# Fitting a nanobody to a helical surface of a peptidase M15A domain protein

A surface that mixes greasy and charged side chains poses a chemical problem: a binder must cover the nonpolar parts without stripping water from charges it cannot pair. The site on this target, a peptidase M15A C-terminal domain-containing protein, was such a surface, mostly helical, with leucines and a methionine among glutamates and lysines.

Target sequence: MNPEEIAYMYCDQHVIKILLEICQMMYTAWFYSGQTDYVESNAPYTVNGKRRGYRPSHKKHPTTLWISSSIDNYNFAGEIGMCLALEYKKRFGKVHACSKHILWLYENKPSHFELRESETAYYPTRDFKSGLTRIPACMPDKYKVHSIIESYKLYYTGEKESFARYTRV

Starting nanobody: EVQLVESGGGLVQPGGSLRLSCAASGFTISSFLMSWVRQAPGKGLEWVSYIMPLTGYTNYADSVKGRFTISRDNSKNTLYLQMNSLRAEDTASYYCARIVDFFTFEAVWGQGTLVTVSS

Predicted structure:
């Protein structure tokens, strides 16, 4: 499992968008845990300074449900977010606005991760020994295999000479 | 109470090796982003290396890649920095850090251990 390999696979335009989306999905995990008040009192301010934290979004998205279903999934998403924040700094020489949010979201955790809806969106079919479940695959079907990590490796290898942009999932 | 205590610094000749240790107490190091940071005399802070808590993925400053290795022993709650092929420009105080914000250098810090590389 390698969050930096995942972050490296994104083209420049998508590093910006995907970091924001991971941030939004992790805040939505706090909403699913019933802790919106804690977020609104303690999270970093948004760019416009009018609120703390981001409001829930992407509630039915498979990745949001996956993030919200266990602390290991949440933490893995946080590690992808941290790698994207570092990649953003490397590529653009700037600190992304979501960087402080990702750091806060990783340092602080929702109190629980029990979701009934996660059973209808996407379920792991692999044996995970660490309690980390399968991230939903977001790539053309020809690259999808048993392992999410191997699926992303095959996708990256197949596309490396024409590192493609891809839209938000 | 959260504490980080570094050790293993000292005087070494160019080309030599040192292993730094950071004993953590009051928290579990495998739950946090841990890093080594250095400050050369009269210079600012420089992130040397970090290790991701869940995956154990590591990364390094370009200036130390291939020469330094960050690692941890979770059973001893201890972070390590193996430093090989040392150069004069590696002379610095080395700090163990539990990262809060790596862009502003906000962290829980140790007291540091001095590494001097001189011929």
């Amino acid at each position: 499992m390698n969050p930096e390999e995942i972050a490296y696979m994104y083209c420049d335009q998508h590093v910006i968008k995907i970091l924001l989306e991971i941030c939004q999905m992790m805040y939505t995990a706090w909403f699913y845990s019933g802790q919106t008040d804690y977020v609104e009192s303690n999270a970093p301010y948004t760019v416009n300074g009018k609120r703390r934290g981001y409001r829930p979004s992407h509630k039915k998205h498979p990745t949001t449900l996956w993030i919200s279903s266990s602390i290991d999934n949440y933490n893995f998403a946080g590690e992808i977010g941290m790698c994207l924040a570092l990649e953003y700094k490397k590529r653009f020489g700037k600190v992304h606005a979501c960087s402080k949010h990702i750091l806060w979201l990783y340092e602080n955790k929702p109190s629980h991760f029990e979701l009934r809806e996660s059973e209808t969106a996407y379920y792991p079919t692999r044996d995970f020994k660490s309690g980390l479940t399968r991230i939903p695959a977001c790539m053309p079907d020809k690259y999808k295999v048993h392992s999410i990590i191997e699926s992303y490796k095959l996708y990256y290898t197949g596309e490396k000479e024409s590192f493609a942009r891809y839209t938000r999932v | 109470e959260v504490q980080l205590v570094e050790s293993g610094g000292g005087l070494v000749q160019p080309g030599g090796s040192l292993r730094l240790s950071c004993a953590a107490s009051g928290f579990t190091i495998s739950s946090f982003l841990m890093s080594w940071v250095r400050q050369a005399p009269g210079k600012g802070l420089e992130w040397v290396s970090y290790i991701m808590p869940l995956t154990g993925y590591t990364n390094y400053a370009d200036s130390v890649k291939g020469r330094f290795t960050i690692s941890r022993d979770n059973s001893k709650n201890t972070l390590y920095l193996q430093m090989n092929s040392l150069r004069a420009e590696d002379t610095a105080s080395y700090y163990c850090a539990r990262i809060v914000d790596f862009f502003t250098f906000e962290a829980v810090w140790g007291q540091g251990t001095l590494v001097t590389v001189s011929s």

Residues are numbered sequentially along each chain, not by an antibody scheme. All structures and outcomes here came from a predictive model, and real binding may differ.

At the start, the nanobody's CDR2 loop lay against target E79 and its neighbours, while CDR3 reached target L86, L103 and E107. Each mutant carried swaps in the nanobody and was compared with the parent, the best design up to that point.

## 1. P53L and R98I

The mutant with P53L in CDR2 and R98I in CDR3 was a far poorer predicted binder. In the parent, P53 had rested on target E79 and Y106, and R98 had formed a salt bridge with target E107. The mutant had no reliable pose. Losing either proline's rigidity or arginine's charge could have been responsible.

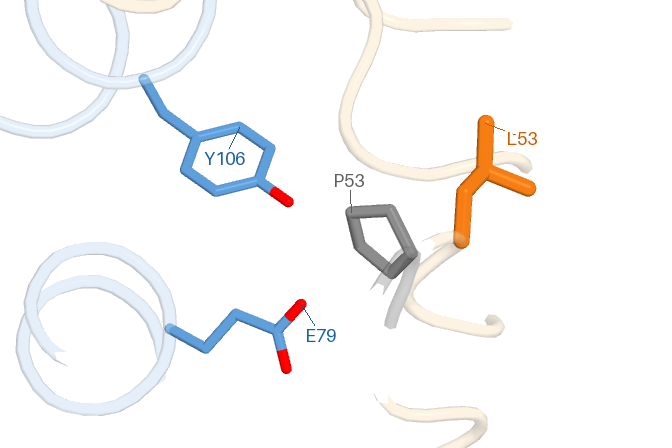
P53L near target E79 and Y106, with the mutant overlaid on the parent's pose, the old side chain gray, the new one orange and target residues blue. Only one of the repeated predictions is pictured each time, with dashes for its possible hydrogen bonds; only those that persist from model to model count as bonds in the text.

## 2. S31D

With S31D in CDR1, predicted affinity fell. The serine had only grazed target Y106, and the mutant could not be placed with confidence. So faint a contact explained little, though an added negative charge may have been unwelcome near target E107.

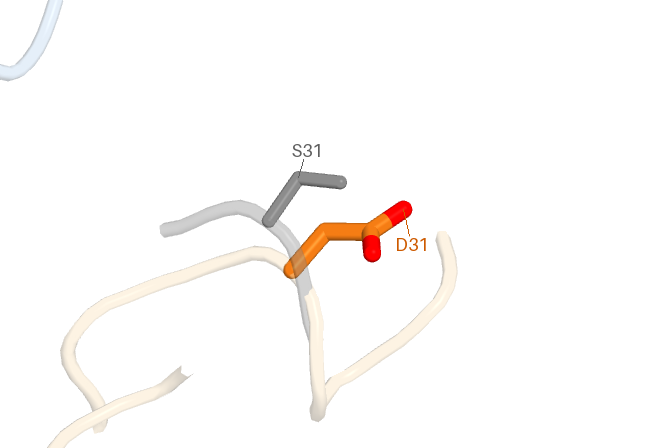
S31D, with no target residue close enough to be drawn.

## 3. Y57W and F102I

Pairing Y57W in CDR2 with F102I in CDR3 left the design about level by the score. Y57 had touched target N2; the larger tryptophan also reached target P3 and E4, hydrogen bonding to the latter. Isoleucine kept phenylalanine's contact with target L86, while binder P53 lost target E79. The wider contact brought no net benefit, and the parent stayed.

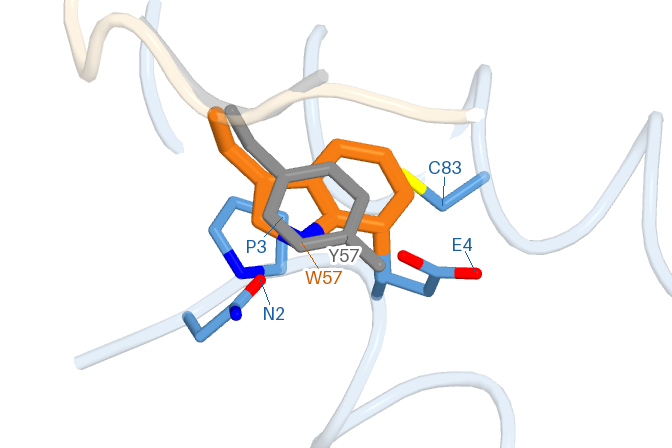
Y57W with target N2, P3, E4 and C83.

## 4. F103N

The CDR3 swap F103N outperformed the parent in silico. Phenylalanine had lain against target A85, L86, K89, V95 and S99, whereas asparagine touched only V95. The pose shifted: binder Y50 gained a hydrogen bond to target E4, P53 met target M82, and F102 met target S99. Binder P53, T55 and D101 lost contact with target E79, F76 and L103, respectively.

The bulky ring, for all its contacts, may have kept the nanobody from seating well. This mutant became the parent.

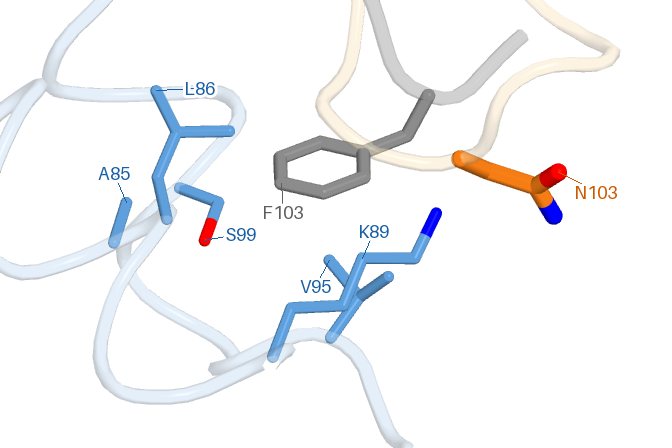
F103N with target A85, L86, K89, V95 and S99.

## 5. M52Y

Predicted affinity was essentially unchanged by M52Y in CDR2. Like methionine, tyrosine lay against target E79, M82 and C83. It added a hydrogen bond to target E4, but binder Y50 lost its own, so one bond seemingly just replaced another. Binder L54 also gained packing against target E79. The swap was not kept.

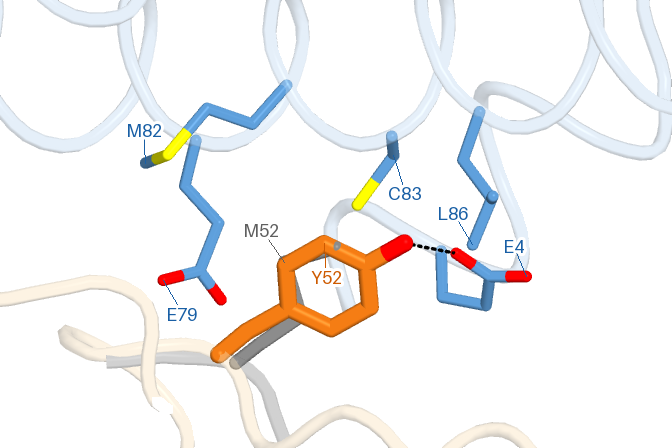
M52Y with target E4, E79, M82, C83 and L86.

## 6. F32Y and M52F

F32Y in CDR1, together with M52F, was greatly inferior by the score. F32 had leaned on target E107, and M52 on target E79, M82 and C83. No dependable pose emerged to show which swap did the damage. Since tyrosine had been tolerated at 52, ring size alone was an unlikely explanation there.

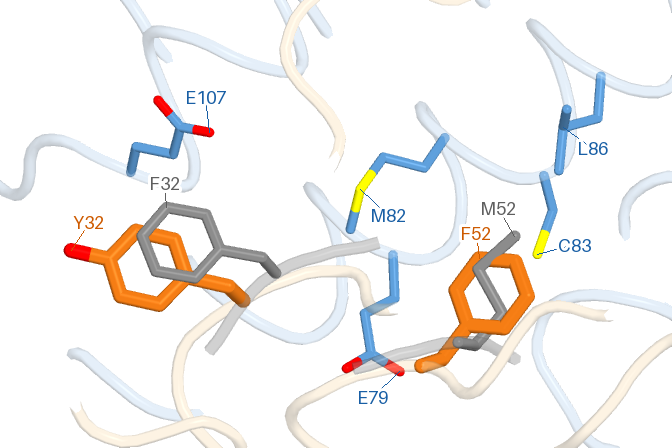
M52F and F32Y with target E79, M82, C83, L86 and E107.

## 7. Y50F and D101I

Combining Y50F in CDR2 with D101I in CDR3 made predicted affinity fall sharply. Y50 had covered target L86 and hydrogen bonded to target E4, while D101 had formed a salt bridge with target K100. The mutant's placement was uncertain, but neither new side chain could have supplied those polar interactions, and either loss might have mattered.

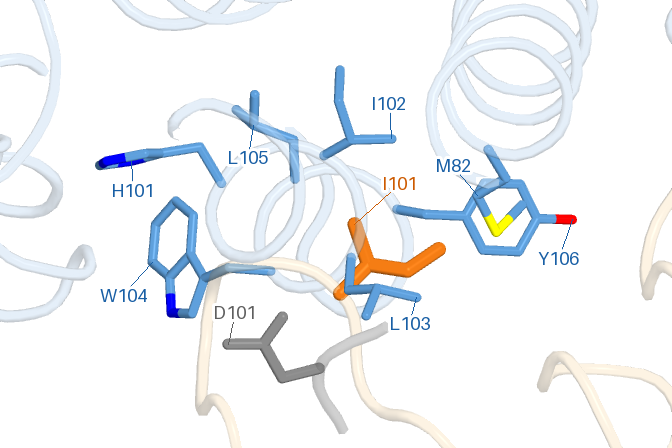
D101I with target M82 and H101 through Y106, the mutant overlaid on the parent's pose.

## 8. L33M and M52F

The mutant carrying L33M in CDR1 and M52F underperformed badly in silico. L33 had nestled against target L103, and M52 against target E79, M82 and C83. Both replacements were still hydrophobic, which hinted that shape mattered, but without a trustworthy pose the cause remained open.

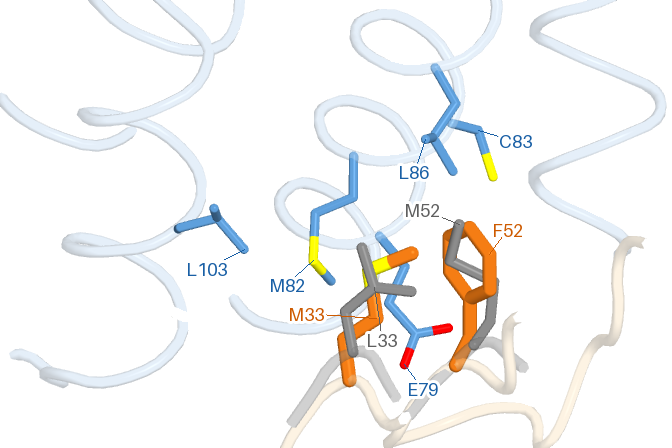
M52F and L33M with target E79, M82, C83, L86 and L103.

## 9. L33V

On its own, L33V gave a much poorer predicted binder. Valine, one carbon shorter, touched target M82 instead of L103, and binder F102 lost target S99. Leucine's reach and shape probably suited target L103 in a way that hydrophobicity alone could not replace.

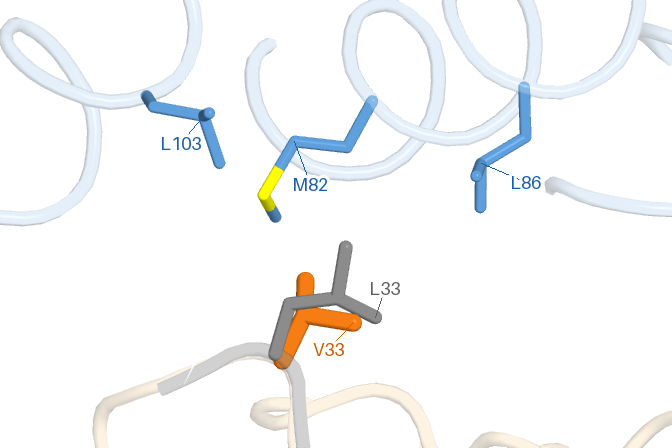
L33V with target M82, L86 and L103.

## 10. F32L and L54Y

F32L with the CDR2 swap L54Y performed about as well as the parent in silico. Leucine at 32 still touched target E107. Tyrosine at 54 kept the contacts with target N75, F76 and E79, and added packing and hydrogen bonds with target D72 and Y106, the latter bond involving backbone. Binder P53 regained target E79, and R98 regained its salt bridge to target E107. The contacts did not explain why these gains left the outcome flat, and neither swap was carried forward.

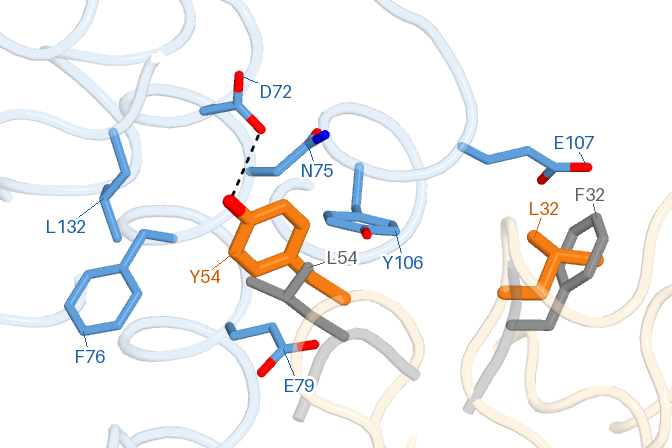
L54Y and F32L with target D72, N75, F76, E79, Y106 and E107.

## 11. F32S and N103D

Predicted affinity rose with F32S and N103D. Where phenylalanine had merely pressed against target E107, serine also hydrogen bonded to it. Asparagine at 103 had packed against target V95; aspartate only brushed V95 and K89. Binder R98 recovered its salt bridge with target E107 and L54 packed against target E79, while N59 lost a hydrogen bond to target E4.

A small hydroxyl plausibly suited the glutamate, and aspartate may have benefited from the nearby lysine, but neither swap was tested alone. Both passed into the new parent.

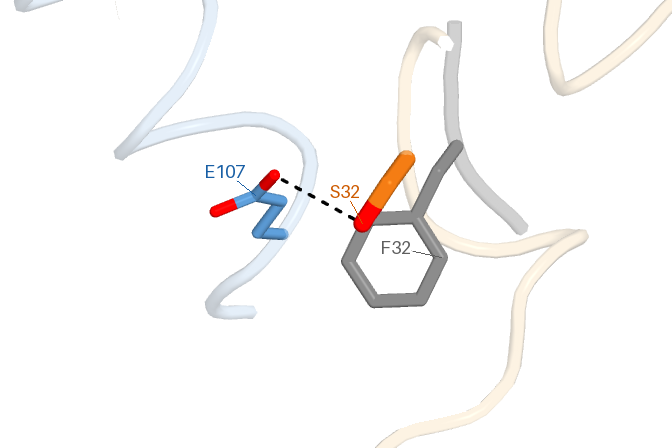
F32S with target E107.

## 12. M52F and E106S

M52F alongside the CDR3 swap E106S proved far inferior by the score. Phenylalanine kept target E79, M82 and C83 and added L86. Binder E106 had skimmed target K100, while serine made no lasting contact. Binder T55 lost target P3, although L33 gained target M82 and L54 a backbone hydrogen bond to target Y106. These contacts did not account for so large a drop, though M52F had now appeared in three strongly disfavored pairs.

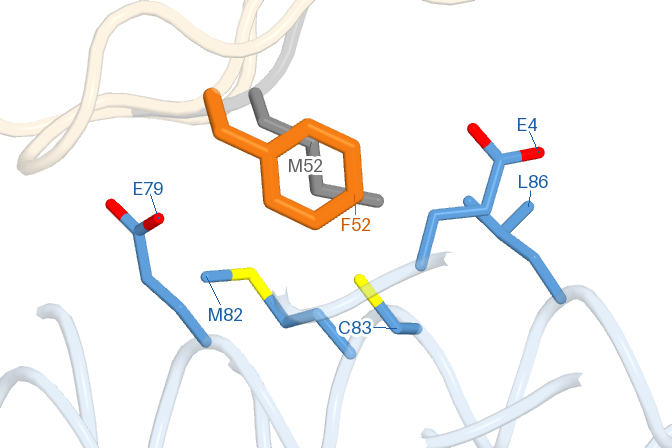
M52F with target E4, E79, M82, C83 and L86.

## 13. S30W and M52V

Introducing S30W in CDR1 with M52V produced a far poorer predicted binder. S30 had been in marginal contact with target Y106, and M52 had spanned target E79, M82 and C83. The model found no convincing pose. Tryptophan may have crowded the edge of the site, or valine may have been too short for methionine's role.

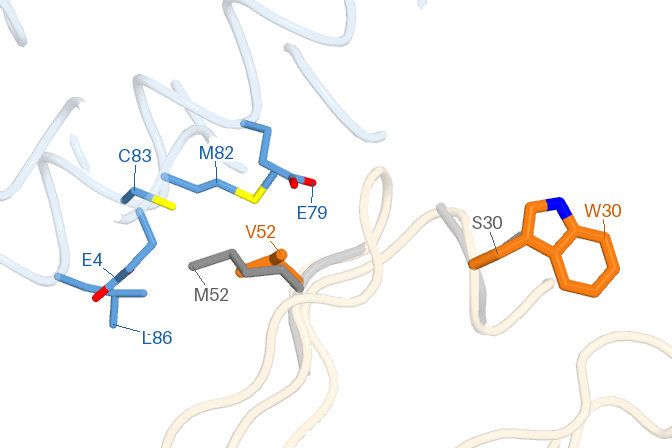
M52V and S30W with target E4, E79, M82, C83 and L86.

## 14. S31D and S32Y

The adjacent swaps S31D and S32Y underperformed by a wide margin in silico. Serine at 31 had grazed target Y106 and E107, and aspartate grazed only Y106. Tyrosine at 32 touched target E107 but lacked serine's hydrogen bond. Binder R98 lost its salt bridge, and L54 lost target N75. Leaving E107 without these partners was probably costly, though S31D had already been harmful alone.

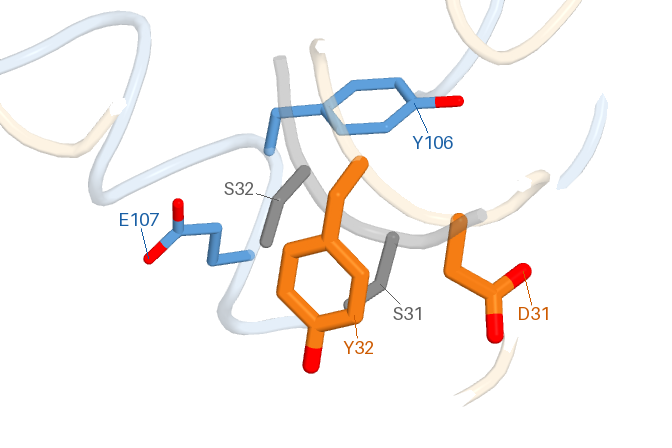
S32Y and S31D with target Y106 and E107.

## 15. L33G

L33G sent predicted affinity steeply down. With no side chain, glycine gave up target L103 and found no stable replacement. Binder S32 came away from target E107, and D101 stopped packing against target K100. Gains by binder P53, T55 and F102, on target E79, F76 and M82 respectively, did not compensate. Leucine apparently helped hold its neighbours in place as well.

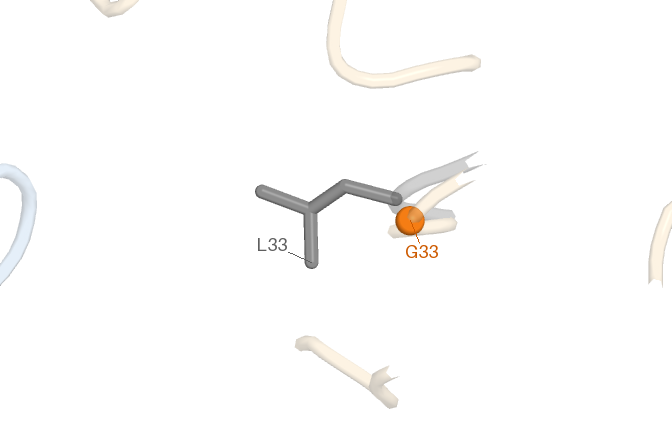
L33G, with the old binder overlaid on the new pose and no target residue close enough to be drawn.

## 16. L54V and D101G

By the score, L54V with D101G was markedly inferior. Valine kept target N75 and the backbone hydrogen bond to target E79, but traded target F76 for Y106, while binder T55 picked up F76. D101 had packed against target K100 and hydrogen bonded to its backbone; glycine merely brushed target L103. Binder S32 and L33 also lost target E107 and L103. A looser CDR3 might have unsettled CDR1, but the two swaps could not be separated.

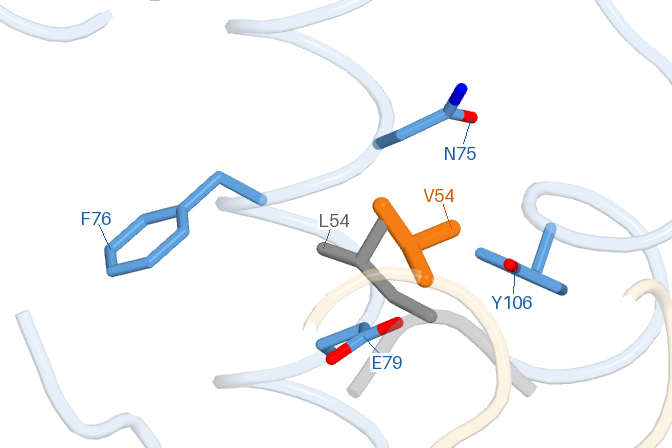
L54V with target N75, F76, E79 and Y106.

## What the predictions favored

The best design was mutant 11, which differed from the start by F32S and F103D. It was a far better predicted binder than the starting nanobody, although its modelled interface was only moderately confident.

Final nanobody: EVQLVESGGGLVQPGGSLRLSCAASGFTISSSLMSWVRQAPGKGLEWVSYIMPLTGYTNYADSVKGRFTISRDNSKNTLYLQMNSLRAEDTASYYCARIVDFDTFEAVWGQGTLVTVSS

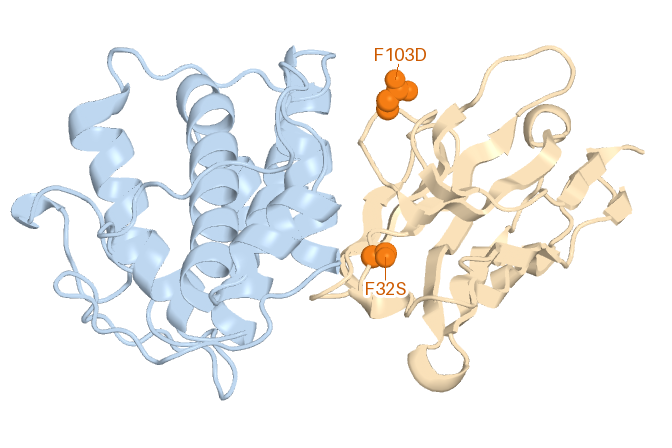
The whole final complex, with the target pale blue, the binder pale orange and side chains that differ from the start as orange spheres.

The predictions favored well-fitted nonpolar side chains at the centre. Binder L33 met target L103, M52 and P53 covered target M82, and F102 spread across target A85, L86, V95, S99 and L103. Leucine at 33 had the clearest support, since both valine and glycine were heavily penalized alone.

Around that centre, they favored polar partners for charged residues: binder S32 and R98 for target E107, the Y50 hydroxyl for target E4, the L54 backbone and T55 for target E79, and D101 for target K100. These roles rested on modelled contacts and paired swaps, so they were less certain. At binder position 103, a smaller polar residue was preferred to phenylalanine.

The predictions argued against shortening binder L33 or placing aspartate at 31 and, on paired evidence only, against tyrosine at 32, phenylalanine or valine at 52, and removing the polar groups at 50, 98 or 101. Larger aromatics at 54 and 57 were tolerated, but their extra contacts brought no predicted gain in the pairs tried.